User: The target is a Transposase IS200-like domain-containing protein from Acidobacteriota.

Target sequence: MPWGLKRYQHTGQSHFITFSCYHRLPYLSSTSAKQQFELSLEDTRVRYGMPVAGYVVMPEHVHLLVWEPQRSNLATALQSIKQSVSRLLIGGREHFWQKRYYDFNVRAADKFWEKLHYLHQNPVKRGLVKSPEQWTWSSFRHHAFGEIGTVELESHWTALRRERAGIRFELKKDRDATTFGDPGSTKI

Starting minibinder: MEESEEEKNRKIAIMGMIINAFYWAYRRKKPGGSVEEFRKAVKKIFREGVKDPEELEKALEEYLK

Folding the sequences together gives this model.
């Protein structure tokens, strides 16, 4: 979660993650492959308590914008996603994923917004669709319109749903306050 | 021009993200505040004619003072 714009403090332990299919081959090109990635991301979100701000599933790579997991660590959570997807989709291939991934630690609110915008625009810039709302395997439609998808995303729409259901939300923090890396105080 | 559609979609995404940023700021400043109250303030801001991200940011900053 961002904590306001340029004048709010950093978003805590947030990370912009990129990893690619082996040799950048389009192993995620099918609808079912993209849906499986979303299912694996949501399972990891729940299992590790890893809040997700945004994501996009491209035919040959993914971008995630996430906070540190409440349980275990980011590296283990990311490996869980990668292994879950590979187990179901690898078939007769030797490798599903490229070995290396990119991890950018997002510490400023303006950088957090820049990365979220970047990942939402990626399908447009790659010529897959004309506008970001046309790419359903991303967080764009949720942030723009409040659409509920497979992956639960951190937003005011999600917070409202939790409030109406009597469920409090909190993000992992070093201290008592919550932001978008330090989202406000815990309320349950 | 066709670029205006892409610019419009960019504005929508940016404004959604601004609202989420200020939601977390709202929670810090009003720990007991309800999400319903925050959303009412956002709806009022749009009804008052806010059209772009910079206007929205200023209106939400004022709301949170």
């Amino acid at each position: 979660m961002p904590w306001g714009l340029k004048r709010y403090q950093h978003t805590g332990q947030s990370h912009f993650i990129t990893f690619s299919c082996y040799h950048r081959l389009p192993y995620l090109s099918s609808t079912s492959a993209k849906q499986q990635f979303e299912l694996s991301l949501e399972d990891t979100r729940v299992r590790y308590g890893m809040p997700v701000a945004g994501y996009v599933v491209m035919p040959e790579h993914v971008h995630l914008l996430v906070w540190e997991p409440q349980r275990s660590n980011l590296a283990t959570a990311l490996q869980s996603i990668k292994q879950s997807v590979s187990r179901l989709l690898i078939g007769g291939r030797e490798h599903f994923w490229q070995k290396r991934y990119y991890d950018f630690n997002v510490r400023a609110a303006d950088k957090f917004w820049e990365k979220l915008h970047y990942l939402h625009q990626n399908p447009v810039k790659r010529g897959l669709v004309k506008s970001p709302e046309q790419w359903t395997w991303s967080s764009f439609r949720h942030h723009a319109f409040g659409e509920i998808g497979t992956v639960e995303l951190e937003s005011h729409w999600t917070a409202l749903r939790r409030e109406r259901a009597g469920i409090r939300f909190e993000l992992k923090k070093d201290r008592d306050a919550t932001t978008f890396g330090d989202p406000g105080s815990t309320k349950i | 021009m066709e670029e205006s559609e892409e610019e419009k979609n960019r504005k929508i995404a940016i404004m959604g993200m601004i609202i989420n940023a200020f939601y977390w700021a709202y929670r810090r400043k009003k720990p007991g505040g309800s999400v319903e109250e925050f959303r009412k303030a956002v709806k009022k801001i749009f009804r008052e004619g806010v059209k772009d991200p910079e206007e929205l940011e200023k209106a939400l900053e004022e709301y949170l003072k």

The structures and binding effects discussed here may be plausible, but all are computed rather than measured.

Which direction does binding move with glutamate in place of the binder's Ala25, leucine in place of Arg39 and tyrosine in place of Leu64?

Reply: Predicted binding stays about flat, so the starting design remains the running best. In helix 2, Leu39 still lies against the target's His156 and Leu160 but cannot make arginine's hydrogen bond to His156. Glu25 in helix 1 and Tyr64 in helix 3 lose touch with the target's Tyr8. The binder shifts and its Ser34 gains a hydrogen bond to Glu163, perhaps offsetting those losses.

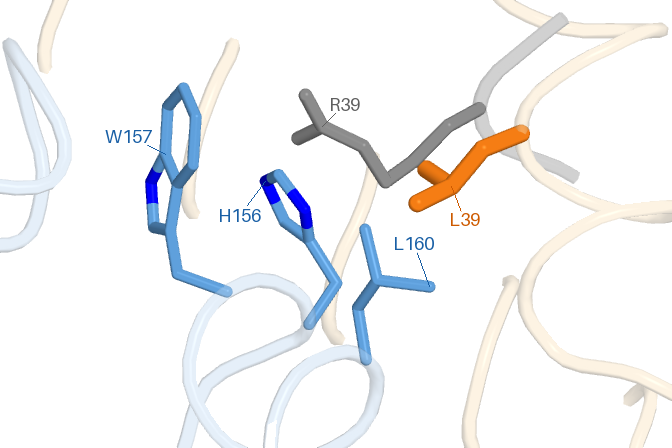
Leucine in place of Arg39 near His156 and Leu160, with the old side chain gray, the new one orange and target residues blue. Here and below, any dashes link polar atoms that lie close in one sampled model; the text follows the consensus of the predictions, so the two can differ.

User: Is complex formation favoured or disfavoured by aspartate in place of Glu3?

Reply: Neither, in the prediction, and the change is dropped. Both acidic side chains sit at the start of helix 1 without lasting target contact, although the binder's Arg28 newly touches the target's His10.

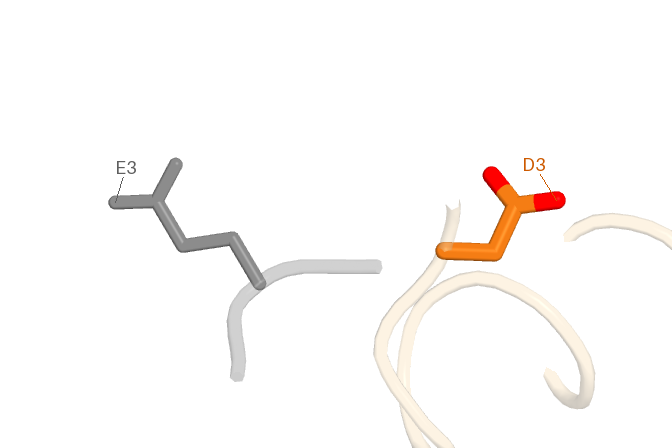
Aspartate in place of Glu3, with the old binder overlaid on the new pose and no target residue close enough to draw.

User: What happens when the binder carries asparagine in place of Phe22?

Reply: Modelled binding stays roughly level, so Phe22 remains. Its ring, on helix 1, rests against the target's Leu5 and Tyr8. Asparagine loses Leu5 but keeps Tyr8 and hydrogen-bonds to it as the binder shifts, apparently an even trade.

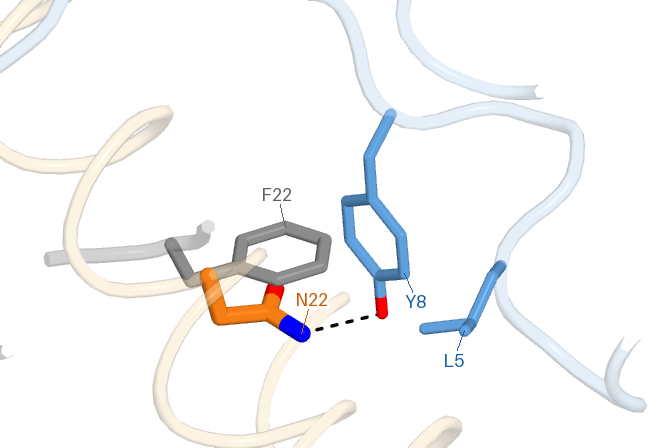
Asparagine in place of Phe22, with the target's Leu5 and Tyr8.

User: Which way does binding go with leucine in place of Gly16, tyrosine in place of Ile19 and glutamine in place of Asn20?

Reply: Sharply downward in the prediction, and none is kept. Beforehand, Gly16 grazes the target's His143, Ile19 leans on His156, and Asn20 hydrogen-bonds to both. Afterwards the binder has no reliable placement. Enlarging these helix 1 neighbours may crowd a close fit, but no single change can be blamed.

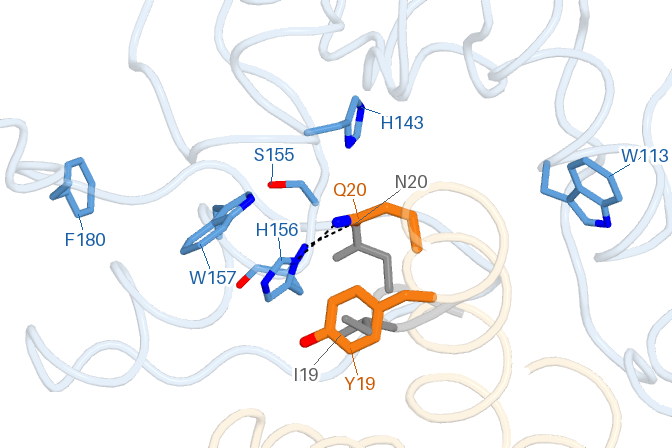
Glutamine in place of Asn20 and tyrosine in place of Ile19, with target residues including His143, Ser155 and His156.

User: Is the complex favoured or disfavoured by isoleucine in place of Glu6, tryptophan in place of Tyr23 and lysine in place of Ala25?

Reply: Neither; computed binding is about the same, and the starting design stays. Along helix 1, position 6 makes no stable contact either way. The larger Trp23 keeps the target's His156 and Ala159 and adds Ser155, while Lys25 loses Tyr8. The pose shifts, and gains and losses may cancel.

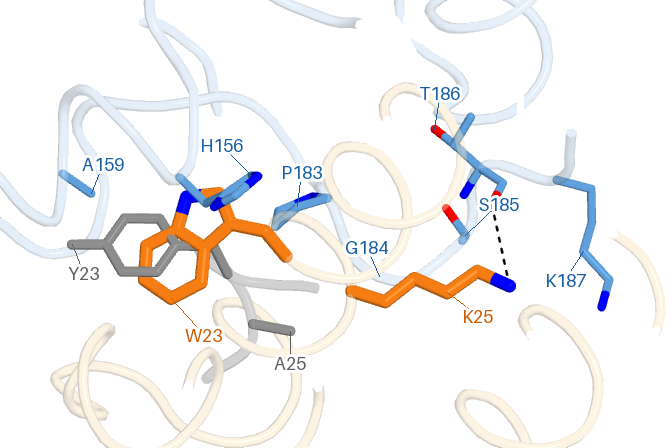
Tryptophan in place of Tyr23 and lysine in place of Ala25, with target residues including His156 and Ala159.

User: What becomes of binding with threonine in place of Asn20?

Reply: It is predicted to improve greatly, making this the running best. Threonine gives up the hydrogen bonds to the side chains of the target's His143 and His156, but keeps the one to the His156 backbone and the contact with Ser155. The binder resettles: its Ile14 meets Trp113 and His117 and its Ala13 meets Ala144, while contacts with Phe145 and between its Ala21 and Trp113 lapse. A compact side chain that still bonds to the backbone may let helix 1 seat better.

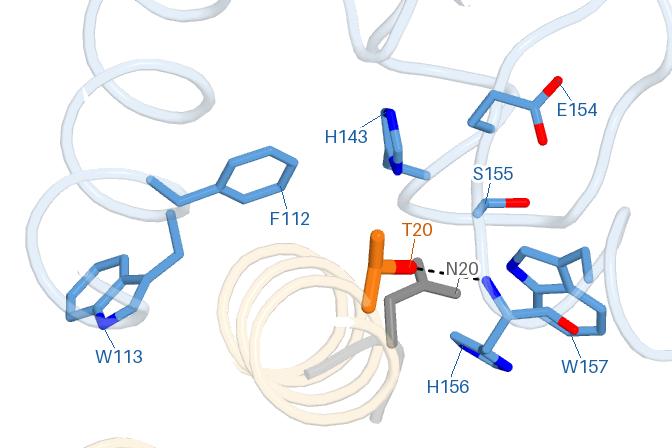
Threonine in place of Asn20, with target residues including His143, Ser155 and His156.

User: With Thr20 carried forward, where does binding move with arginine in place of Ala25?

Reply: Steeply downward, by prediction, so alanine stays. Ala25 now sits against the target's Gln9, whereas arginine only brushes Ala109. The binder shifts, losing Thr20's bond to the His156 backbone and contacts with Ala109 and Thr11. Glutamate and lysine were tolerated here alongside other changes in the Asn20 design, so the apparent lack of room may be particular to the new pose.

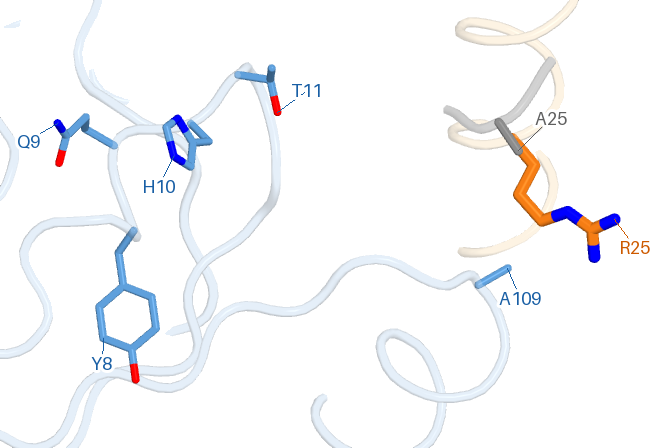
Arginine in place of Ala25, with target residues including Gln9, Thr11 and Ala109.

User: Does leucine in place of Thr20 favour or disfavour the complex?

Reply: It strongly disfavours it in the prediction, and Thr20 stays. Leucine has no hydroxyl to offer the target's His156 backbone. It lies instead against Trp113, Leu116 and His143, with the binder in a different pose. This position seems to need a small hydrogen-bonding side chain more than hydrophobic bulk.

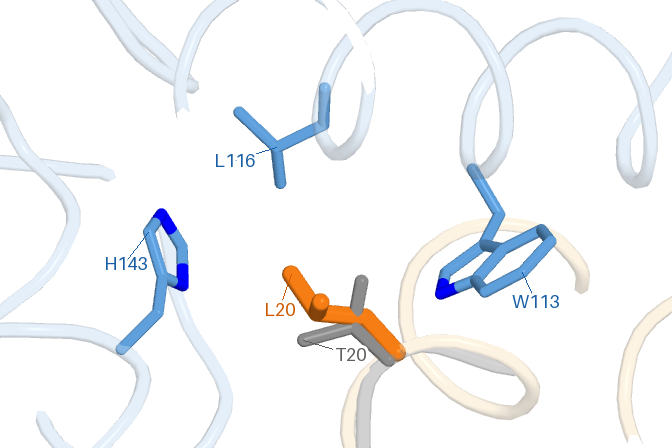
Leucine in place of Thr20, with the old binder overlaid on the new pose and the target's Trp113, Leu116 and His143.

User: What happens to binding with isoleucine in place of Leu64?

Reply: It is expected to stay about level, so Leu64 remains. Isoleucine touches the target's Gln9, where leucine has no persistent contact, but this addition at the end of helix 3 seems to matter little.

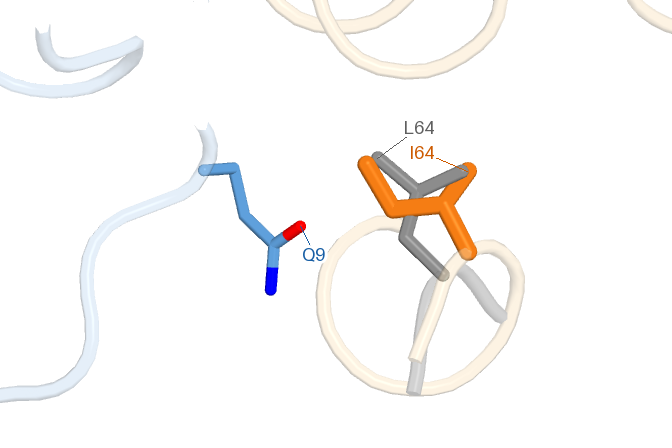
Isoleucine in place of Leu64, with the target's Gln9.

User: Which direction does binding take with leucine in place of Tyr23, threonine in place of Ser34 and alanine in place of Glu57?

Reply: Far downward in the prediction, and all are discarded. Leu23 trades the target's Ala159 for His156. Thr34, in the loop before helix 2, loses serine's hydrogen bond to Glu163. In helix 3, Ala57 loses glutamate's hydrogen bond and packing with Trp113, which the binder's Ile14 also leaves. The lost polar anchors could explain the drop, but this trial cannot separate the changes.

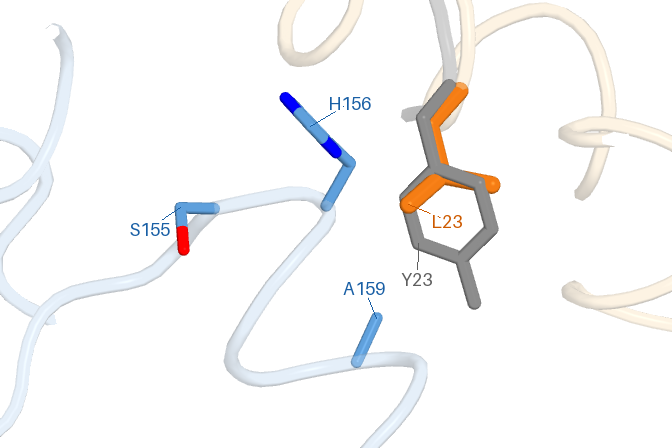
Leucine in place of Tyr23, with the target's Ser155, His156 and Ala159.

User: Is complex formation helped or hindered by glutamine in place of Glu36?

Reply: Neither, as modelled, so Glu36 stays. In helix 2, glutamate forms a salt bridge with the target's Arg164 but sits near the like-charged Glu163. Neutral glutamine gives up the bridge and hydrogen-bonds to Glu163, probably a balanced exchange. Both touch Leu160 and bond to Glu163 through their backbone.

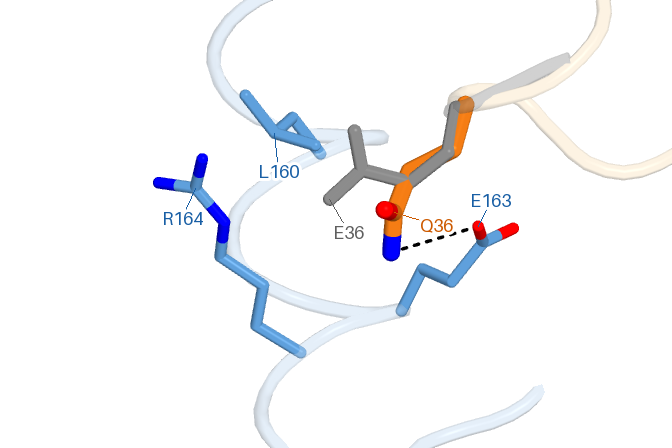
Glutamine in place of Glu36, with the target's Leu160, Glu163 and Arg164.

User: How does binding fare with tryptophan in place of Lys29?

Reply: It is predicted to deteriorate badly, so lysine stays. Lys29, at the end of helix 1, has no regular target partner. Tryptophan reaches the target's Arg7, while the binder's Ala25 loses Gln9. The bulky ring may disturb this edge, though the contacts hardly explain so large a drop.

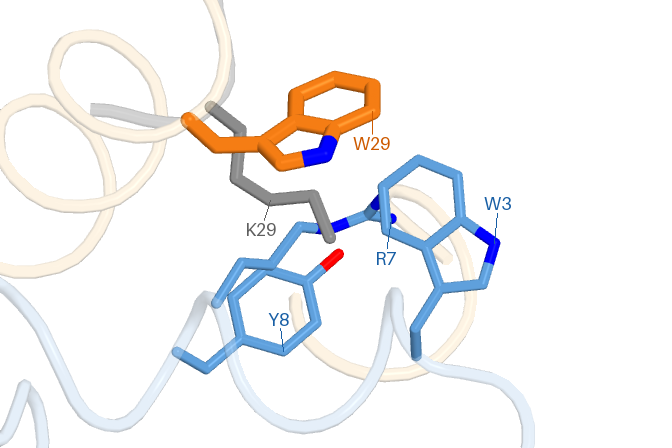
Tryptophan in place of Lys29, with the target's Trp3, Arg7 and Tyr8.

User: Which way does binding move with glutamate in place of Ile19?

Reply: Downward in the prediction, and Ile19 is retained. Isoleucine rests on the target's His156, which glutamate scarcely reaches, and the binder's Arg39 also loses its hydrogen bond to that histidine. A branched hydrophobic side chain probably covers the ring better than a charged one.

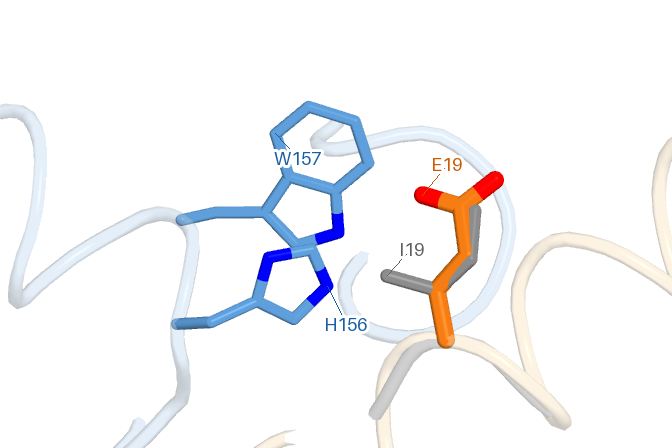
Glutamate in place of Ile19, with the old binder overlaid on the new pose and the target's His156 and Trp157.

User: Is the complex favoured or disfavoured by isoleucine in place of Arg39?

Reply: Heavily disfavoured, by prediction, so Arg39 stays. Isoleucine touches the target's His156 and Leu160 but makes no hydrogen bond. Elsewhere, the binder's Arg27 loses a salt bridge to Glu170 and its Glu57 a hydrogen bond to Trp113. Leucine also gave up the His156 bond, with no net cost in its mixed trial, so isoleucine's shape or the newer pose may matter too.

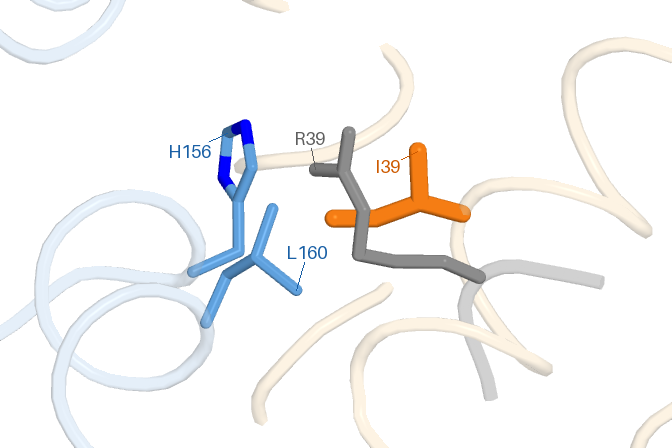
Isoleucine in place of Arg39, with the target's His156 and Leu160.

User: What happens when the binder carries isoleucine in place of Gly16, serine in place of Ala21 and phenylalanine in place of Tyr23?

Reply: Predicted binding deteriorates severely, and the running best stands. Ile16 presses on the target's His143 and Ala144, Ser21 hydrogen-bonds to the Ala109 backbone, and Phe23 adds Ser155 and His156. Yet the binder shifts, with its Thr20 leaving Ser155 and its Met17 leaving His143. Bulk at position 16 may lever helix 1 away, consistent with the leucine trial, but neither trial isolates it.

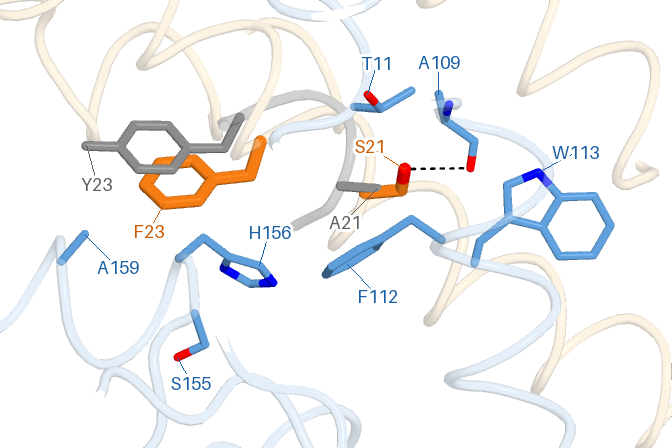
Serine in place of Ala21 and phenylalanine in place of Tyr23, with target residues including Ala109, Trp113 and His156.

User: Where does binding go with lysine in place of Asn9, tyrosine in place of Phe22 and phenylalanine in place of Trp24?

Reply: Upward in the prediction, and this becomes the running best. On helix 1, position 9 has no lasting contact before or after. Tyr22 keeps the target's Ala109 and adds Gln9. Phe24 retains Thr11, Trp67, Glu154 and Leu171, exchanging Phe169 for Ser155. The binder's Ala21 and Tyr23 also regain Trp113 and His156, respectively. The rings may fit more snugly, though no change earns the credit alone.

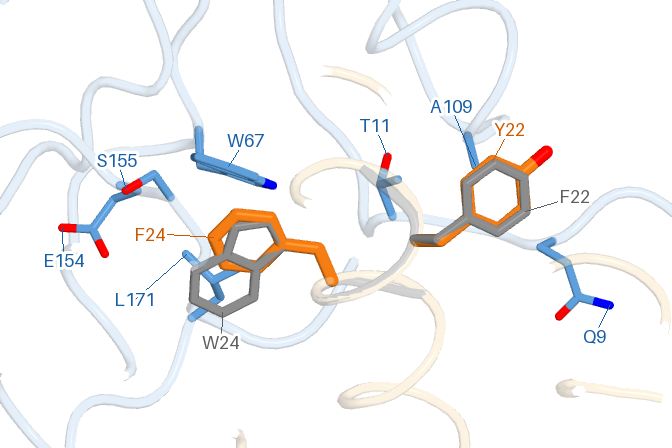
Phenylalanine in place of Trp24 and tyrosine in place of Phe22, with target residues including Gln9, Trp67 and Ala109.

User: Which design is best overall, and what does this target want?

Reply: The best carries Lys9, Thr20, Tyr22 and Phe24. It has a confidently modelled interface and is predicted to bind far better than the start: MEESEEEKKRKIAIMGMIITAYYFAYRRKKPGGSVEEFRKAVKKIFREGVKDPEELEKALEEYLK

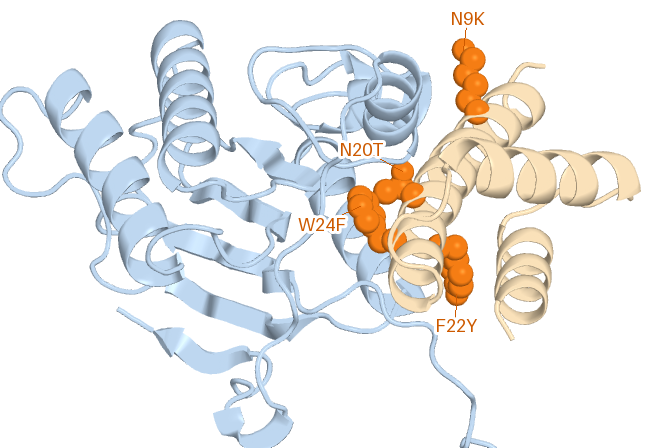
The final complex, with the target pale blue, the binder pale orange and side chains differing from the start as orange spheres.

The predictions favour a closely seated helix 1, most clearly with small, polar Thr20 bonding to the target's His156 backbone. Hydrophobic Ile14, Met17 and Ile18 cover the target's Trp113, Leu116 and His117, and Ile19 rests on His156. Aromatic rings suit positions 22 to 24, with Phe24 against the target's Trp67 and Leu171, while small residues appear to suit 16 and 25.

Further out, the favoured design holds the target's Leu160 and Glu163 with Ser34, Val35, Glu36 and Arg39, and Trp113 with Glu57. Positions 3 and 64 tolerate conservative changes, and 36 accepts glutamine.

The predictions argue against glutamate at 19, leucine at 20, arginine at 25, tryptophan at 29 and isoleucine at 39. Less certainly, they discourage enlarging Gly16 or giving up the hydrogen bonds of Ser34 and Glu57.